Target, tRNA-specific adenosine deaminase: MAERTHFMELALVEARSAGERDEVPIGAVLVLDGRVIARSGNRTRELNDVTAHAEIAVIRMACEALGQERLPGADLYVTLEPCTMCAAAISFARIRRLYYGAQDPKGGAVESGVRFFSQPTCHHAPDVYSGLAESESAEILRQFFREKRLDD

Starting binder, a 92-residue minibinder: GKSKKEIRRKILLKAILHFNALAGIEGLKIEDTVEAYQLLQKALQVVKTDEEKMKKLVKKALKKVEKIQKKYKIKDKKDFKELIKKLKKLLK

The two are predicted to dock like this:
């Protein structure tokens, strides 16, 4: 419905904001009981932390703000298919629903790659909804890498 | 936590929670929330280690929040009232 579109739009704003900070332009929003609890883009360069993906950042922020180690009932919106690390974190956090935009055939772990939520070591899987704002999510990434070149 | 540093962190976290709830309201342009949110996140990073820097960042964020209030004529929203209250508490 309109609420899901709105939350993904907020994630896209976070993604564009990350790109403006020279971070990989991926954004995430965490929602609980219809309220936005946390929002962030990628922060790996900002924090000197290779694990500081947008998904990890919002999970950590939400847990801290609520004083909880897990987020049962929460919905996570992210502009790019989560990698293996983030899929595992989503599982550990007990996320209810995962919405993602663009597919990531090379690094994704939800419908691509290892398909983490189907693995024997995954004890909690969210309901998964892909393709929300897929084209815009993918275009932000394509433009970023085109402009920045990965020379390093 | 009973330390002054931990209390400040909890107050700021609650302020951010209220700000995020306002940012999710239909009709409010999400782009208008970006600067205030970034300032609050930076303040959170230093809330326990540099109170003076935290206060400078919070003061800037409060000005941005007040601009949002004026632009969207926000009145009688609990999240807005709590946000302002908590930001001002951090500045005293």
């Amino acid at each position: 419905m309109a609420e899901r579109t709105h939350f993904m739009e907020l994630a896209l704003v976070e993604a564009r904001s990350a790109g403006e900070r020279d971070e990989v332009p991926i954004g995430a929003v965490l929602v609980l009981d219809g309220r936005v609890i946390a929002r962030s883009g990628n922060r790996t360069r900002e924090l000197n932390d290779v694990t500081a993906h947008a998904e990890i950042a919002v999970i950590r922020m939400a847990c801290e703000a609520l004083g909880q180690e897990r987020l049962p009932g929460a919905d996570l919106y992210v502009t790019l298919e989560p990698c293996t690390m983030c899929a595992a974190a989503i599982s550990f956090a007990r996320i209810r629903r995962l919405y993602y935009g663009a597919q990531d055939p090379k690094g994704g772990a939800v419908e691509s790659g290892v398909r983490f939520f189907s693995q024997p070591t995954c004890h909690h899987a969210p309901d998964v909804y892909s393709g929300l704002a897929e084209s815009e999510s993918a275009e932000i990434l394509r433009q970023f890498f085109r402009e920045k070149r990965l020379d390093d | 936590g009973k330390s002054k540093k931990e209390i400040r962190r909890k107050i700021l976290l609650k302020a951010i929670l209220h700000f995020n709830a306002l940012a999710g309201i239909e009709g409010l342009k999400i782009e208008d929330t970006v600067e205030a949110y970034q300032l609050l996140q930076k303040a959170l990073q230093v809330v326990k280690t540099d109170e003076e820097k935290m206060k400078k960042l919070v003061k800037k964020a409060l000005k941005k929040v007040e601009k949002i209030q004026k632009k969207y004529k926000i009145k009688d929203k609990k999240d807005f009232k709590e946000l302002i209250k908590k930001l001002k508490k951090l500045l005293k």

The binder lies across the target's first helix (His6 to Ser17), a strand (Arg35 to Arg39) and neighboring helices carrying Glu46 and Glu64. Binder helix 1 meets the strand, while helix 2 follows the target's first helix. Every structure and effect here is predicted, and none rests on a binding measurement. Each mutant is made from the current lead, initially the starting binder, and compared with it.

Binder Glu26 sits in the loop between helices 1 and 2, with no steady target contact. What does E26L do?

Result: The mutant ranks lower and is dropped. Leucine finds no partner, while binder Asn20 loses its hydrogen bond to target Ile37 and binder Asp79 its salt bridge to target Arg35. A hydrophobic side chain may unsettle an exposed loop.

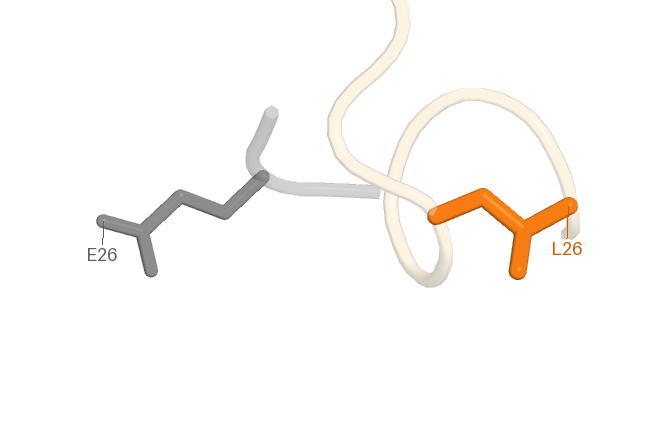
E26L, with the old side chain in gray and the new in orange; target residues, blue elsewhere, are too distant to draw. These views use one predicted model apiece and draw its polar contacts as dashes; the text goes by what most predictions agree on, which may be fewer bonds.

Binder Val34, in helix 2, only grazes target Val13 and Ser17. How does V34A fare?

Result: A predicted loss, so valine stays. Alanine makes no steady contact, suggesting that even light coverage of target Val13 is useful.

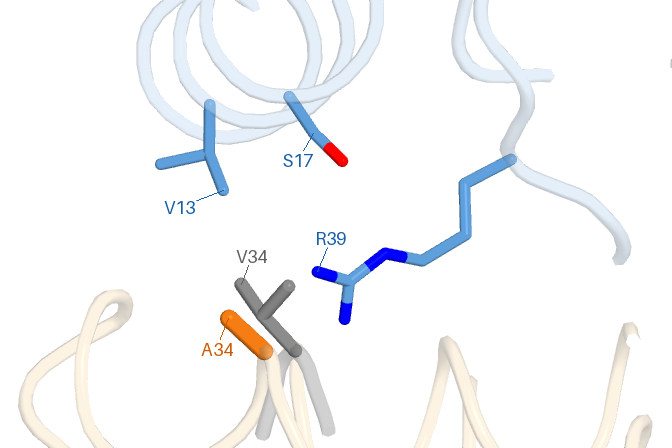
V34A with target Val13, Ser17 and Arg39.

Binder Gln38, also in helix 2, hydrogen-bonds to target Ser17. What follows from Q38Y?

Result: This mutant ranks lower and is set aside. Tyrosine rests against target Arg21 and gives up the hydrogen bond. A bulky ring may suit this polar patch poorly.

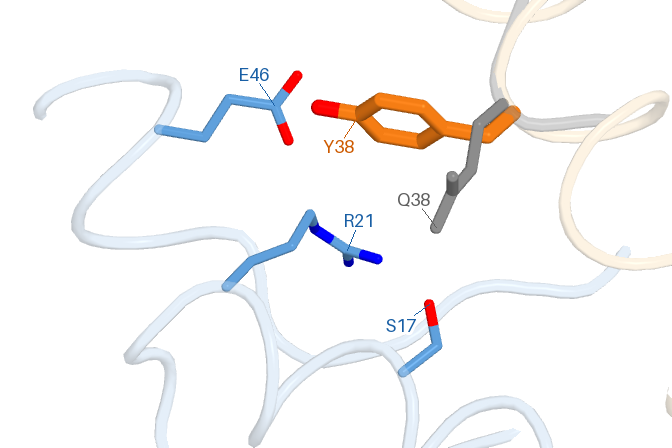
Q38Y with target Ser17, Arg21 and Glu46.

In helix 1, binder Asn20 nestles against target Val36, Ile37 and Arg39 and hydrogen-bonds to the Ile37 backbone. What is the effect of N20I?

Result: The predicted loss is large, and asparagine stays. The mutant cannot be placed reliably on the target. Isoleucine is similar in size but lacks the amide, so the bond to the strand's backbone probably helps anchor the binder.

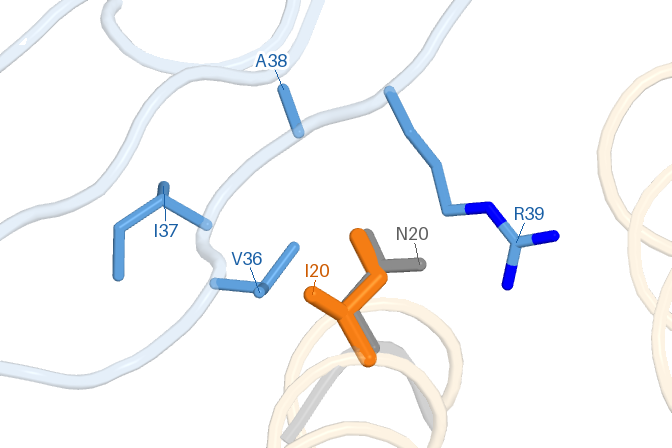
N20I, laid onto the earlier pose, with target Val36, Ile37, Ala38 and Arg39.

One helical turn earlier, binder Leu17 presses against target Ile37. What happens with L17A?

Result: The mutation is predicted to be severely damaging and is discarded. No dependable bound arrangement emerges. Alanine is probably too short to cover this hydrophobic spot.

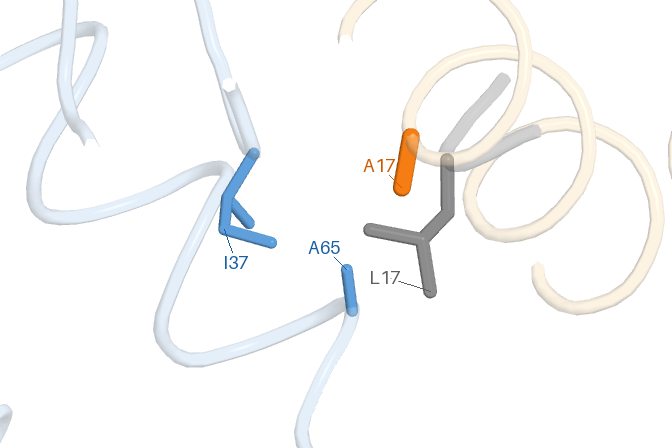
L17A with target Ile37 and Ala65.

Binder Gln38 still has its hydrogen bond to target Ser17. How does Q38E compare?

Result: A predicted gain makes this mutant the current lead. Glutamate forms salt bridges with target Arg21 and Arg43, although it also approaches the like-charged target Glu14. Attraction to the arginines may outweigh that repulsion in this design.

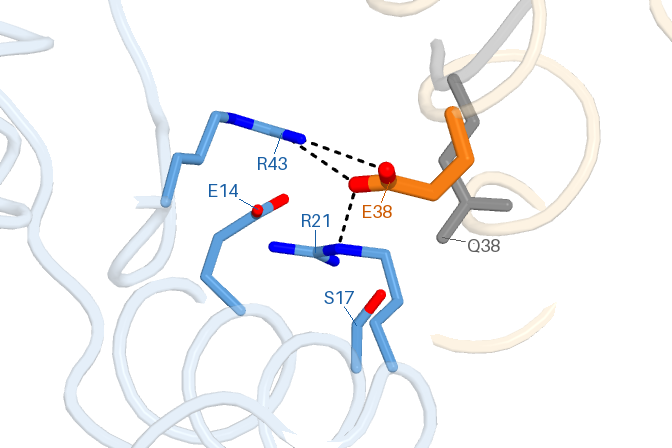
Q38E with target Glu14, Ser17, Arg21 and Arg43.

Early in helix 2, binder Ile30 lies against target His6, Glu9, Leu10 and Val13. What does I30P bring?

Result: The mutant ranks higher and becomes the current lead, carrying Q38E along. Proline touches the same residues, and the backbone of binder Ile25 gains a hydrogen bond to target His6. Proline often fits a helix's first turn, and its rigidity may steady the preceding loop. Binder Glu38 meanwhile loses its bridge to target Arg21 and sits near target Glu20 instead of Glu14.

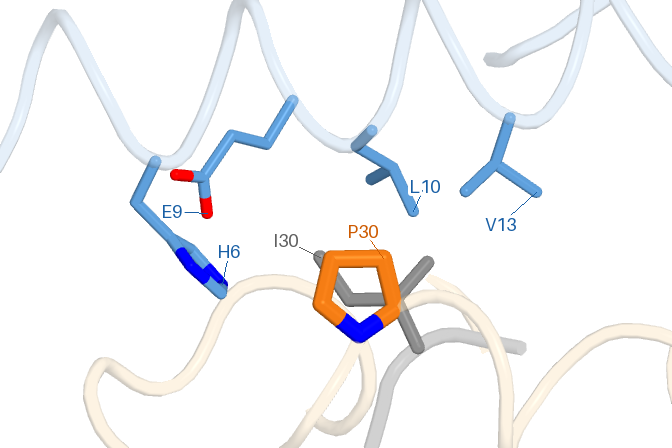
I30P with target His6, Glu9, Leu10 and Val13.

In the current lead, binder Glu26 brushes target Ala2, Glu3 and His6. How does E26R rank?

Result: About level, so glutamate stays. Arginine makes the same faint contacts. The sign of the charge seems to matter little in this loop.

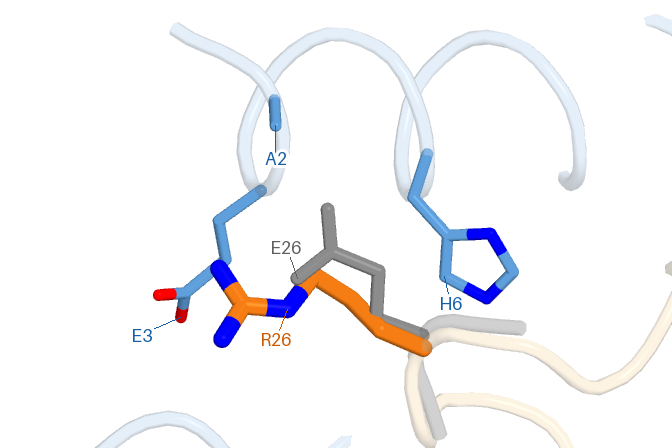
E26R with target Ala2, Glu3 and His6.

Binder Glu38 lies close to another negative charge, target Glu20. What comes of E38K?

Result: The reversal is predicted to be tolerated, without improving on the current lead. Lysine forms a salt bridge with target Glu20, yet the ranking hardly moves. This exposed patch offers both acidic and basic partners, which may let either charge fit.

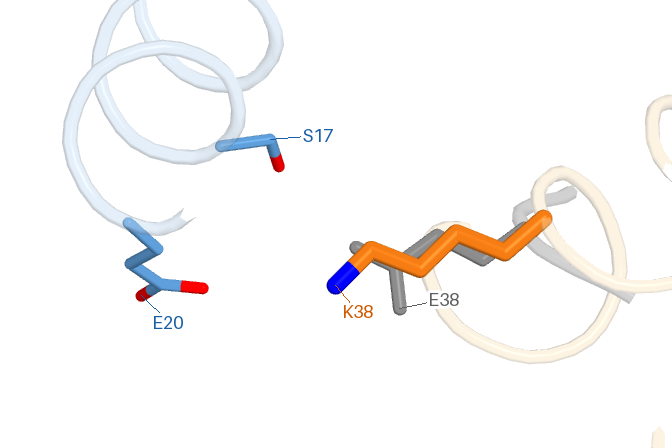
E38K with target Ser17 and Glu20.

With binder Glu38 still beside target Glu20, what does the shorter acid of E38D do?

Result: There is no clear change, and glutamate is retained. Aspartate has no steady target contact, so no particular salt bridge from this position appears essential in the current lead.

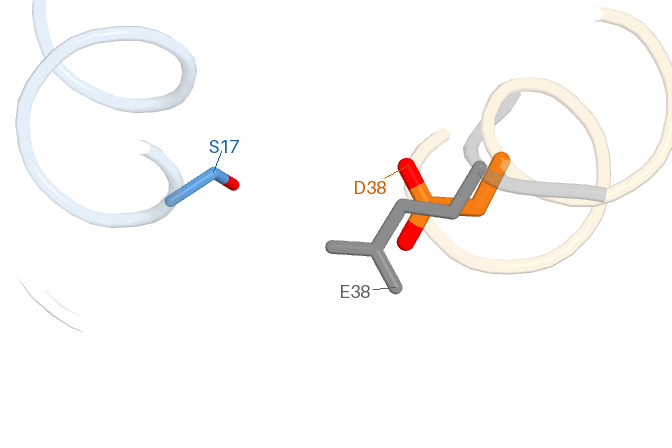
E38D with target Ser17.

Binder Tyr37, in helix 2, leans on target Glu14 and Arg39 and hydrogen-bonds to the Arg39 backbone. What is the outcome of Y37F?

Result: The ranking is essentially unchanged, and the mutation is not kept. Phenylalanine preserves the packing but loses the hydrogen bond, which suggests that the tyrosine hydroxyl adds little.

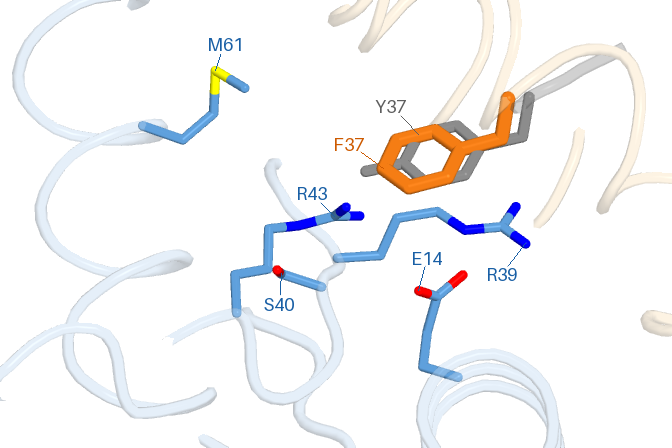
Y37F with target Glu14, Arg39, Ser40, Arg43 and Met61.

Binder Tyr37 therefore still contacts target Glu14 and Arg39. How does Y37S perform?

Result: The mutation is predicted to be advantageous and joins Q38E and I30P in the current lead. Serine touches target Arg39 and hydrogen-bonds to it. Binder Val34 now packs against target Val13, and binder Asn20 against target Ile37. Removing the ring may let the helices settle more snugly.

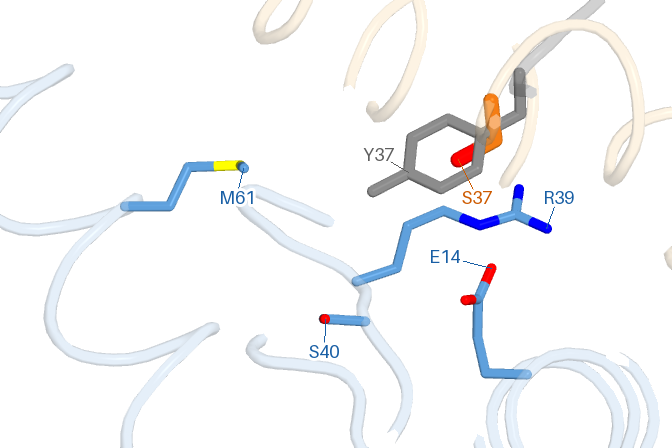
Y37S with target Glu14, Arg39, Ser40 and Met61.

Binder Lys86, in helix 4, has no steady contact with the target. What does K86F do?

Result: It is predicted to be neutral, and lysine stays. Phenylalanine also finds no partner, as expected away from the interface.

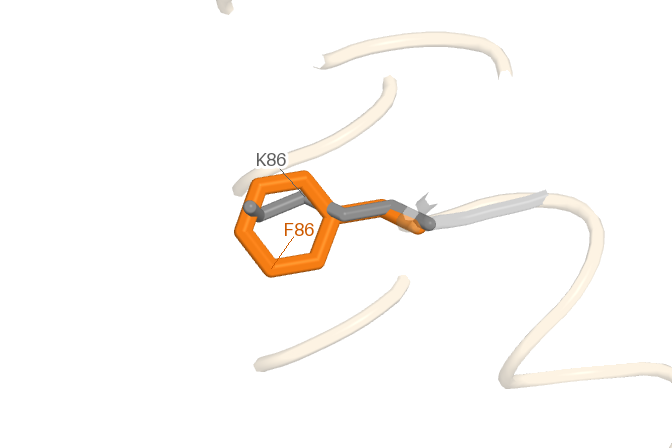
K86F, with no target residue near enough to draw.

Binder Glu26 lightly touches target Ala2, Glu3 and His6. How does E26L fare in the current lead?

Result: The mutant ranks far lower and is dropped. Leucine has no steady contact, and backbone hydrogen bonds disappear from binder Gly24 to target His6 and from binder Ala21 to target Val36. Since glutamate and arginine both fit here, the loop probably needs a polar residue to hold its shape, though the cause is indirect and uncertain.

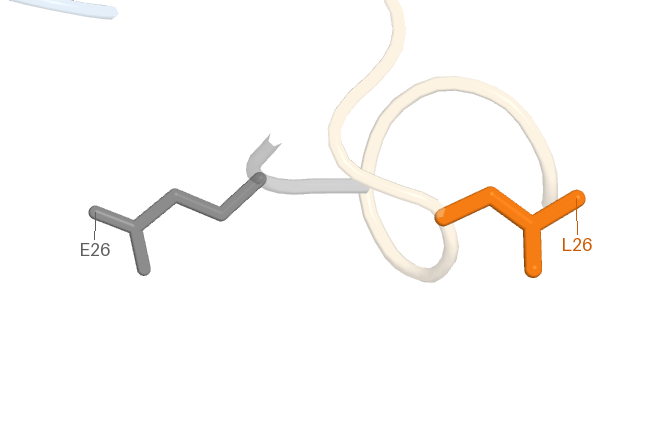
E26L, with the old binder laid onto the new pose and no target residue near enough to draw.

Binder Gln41, in helix 2, hydrogen-bonds to target Arg43 and to the backbone of target Arg39. What is the effect of Q41S?

Result: The mutant ranks about the same, so glutamine remains. Serine loses both bonds and only skims target Arg43, while binder Leu17 gains a contact with target Ala65. These contacts do not clearly explain the tie.

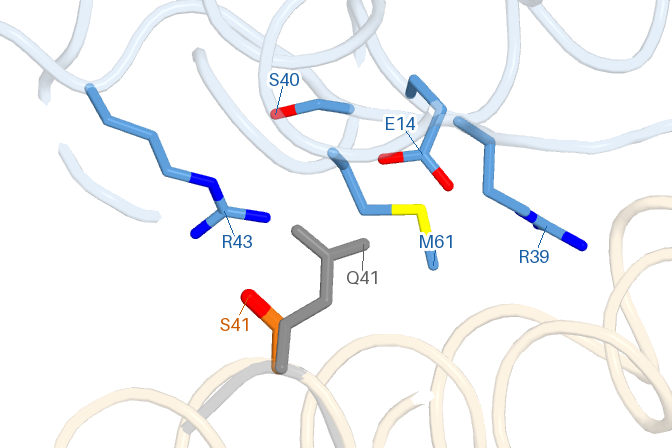
Q41S with target Glu14, Arg39, Ser40, Arg43 and Met61.

The best design overall combines I30P, Y37S and Q38E. It ranks far higher than the starting binder, and its interface is predicted with confidence.

Final binder: GKSKKEIRRKILLKAILHFNALAGIEGLKPEDTVEASELLQKALQVVKTDEEKMKKLVKKALKKVEKIQKKYKIKDKKDFKELIKKLKKLLK

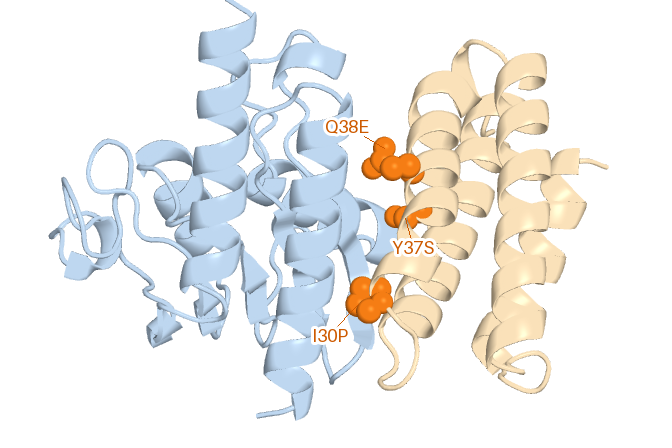
The whole final complex, with the target in pale blue, the binder in pale orange and the changed side chains as orange spheres.

Against this target, the predictions favor a helix anchored on the strand. Binder position 17 needs a sizeable hydrophobic side chain such as leucine over target Ile37, and position 20 an asparagine bonding to that residue's backbone.

On binder helix 2, they favor proline at 30 against target His6, Glu9, Leu10 and Val13, valine at 34 over target Val13, and serine rather than a ring at 37 beside target Arg39. Position 38 suits a charged residue. Glutamate bridges target Arg21 and Arg43 in the final model, but lysine and aspartate rank about as well where tested. Position 41 tolerates glutamine or serine, and position 86 appears to matter little.

The predictions argue against alanine at binder positions 17 and 34, isoleucine at 20 and tyrosine at 38. They also argue against leucine at 26, where either charge is accepted and the surrounding loop's backbone bonds to target His6 appear worth preserving.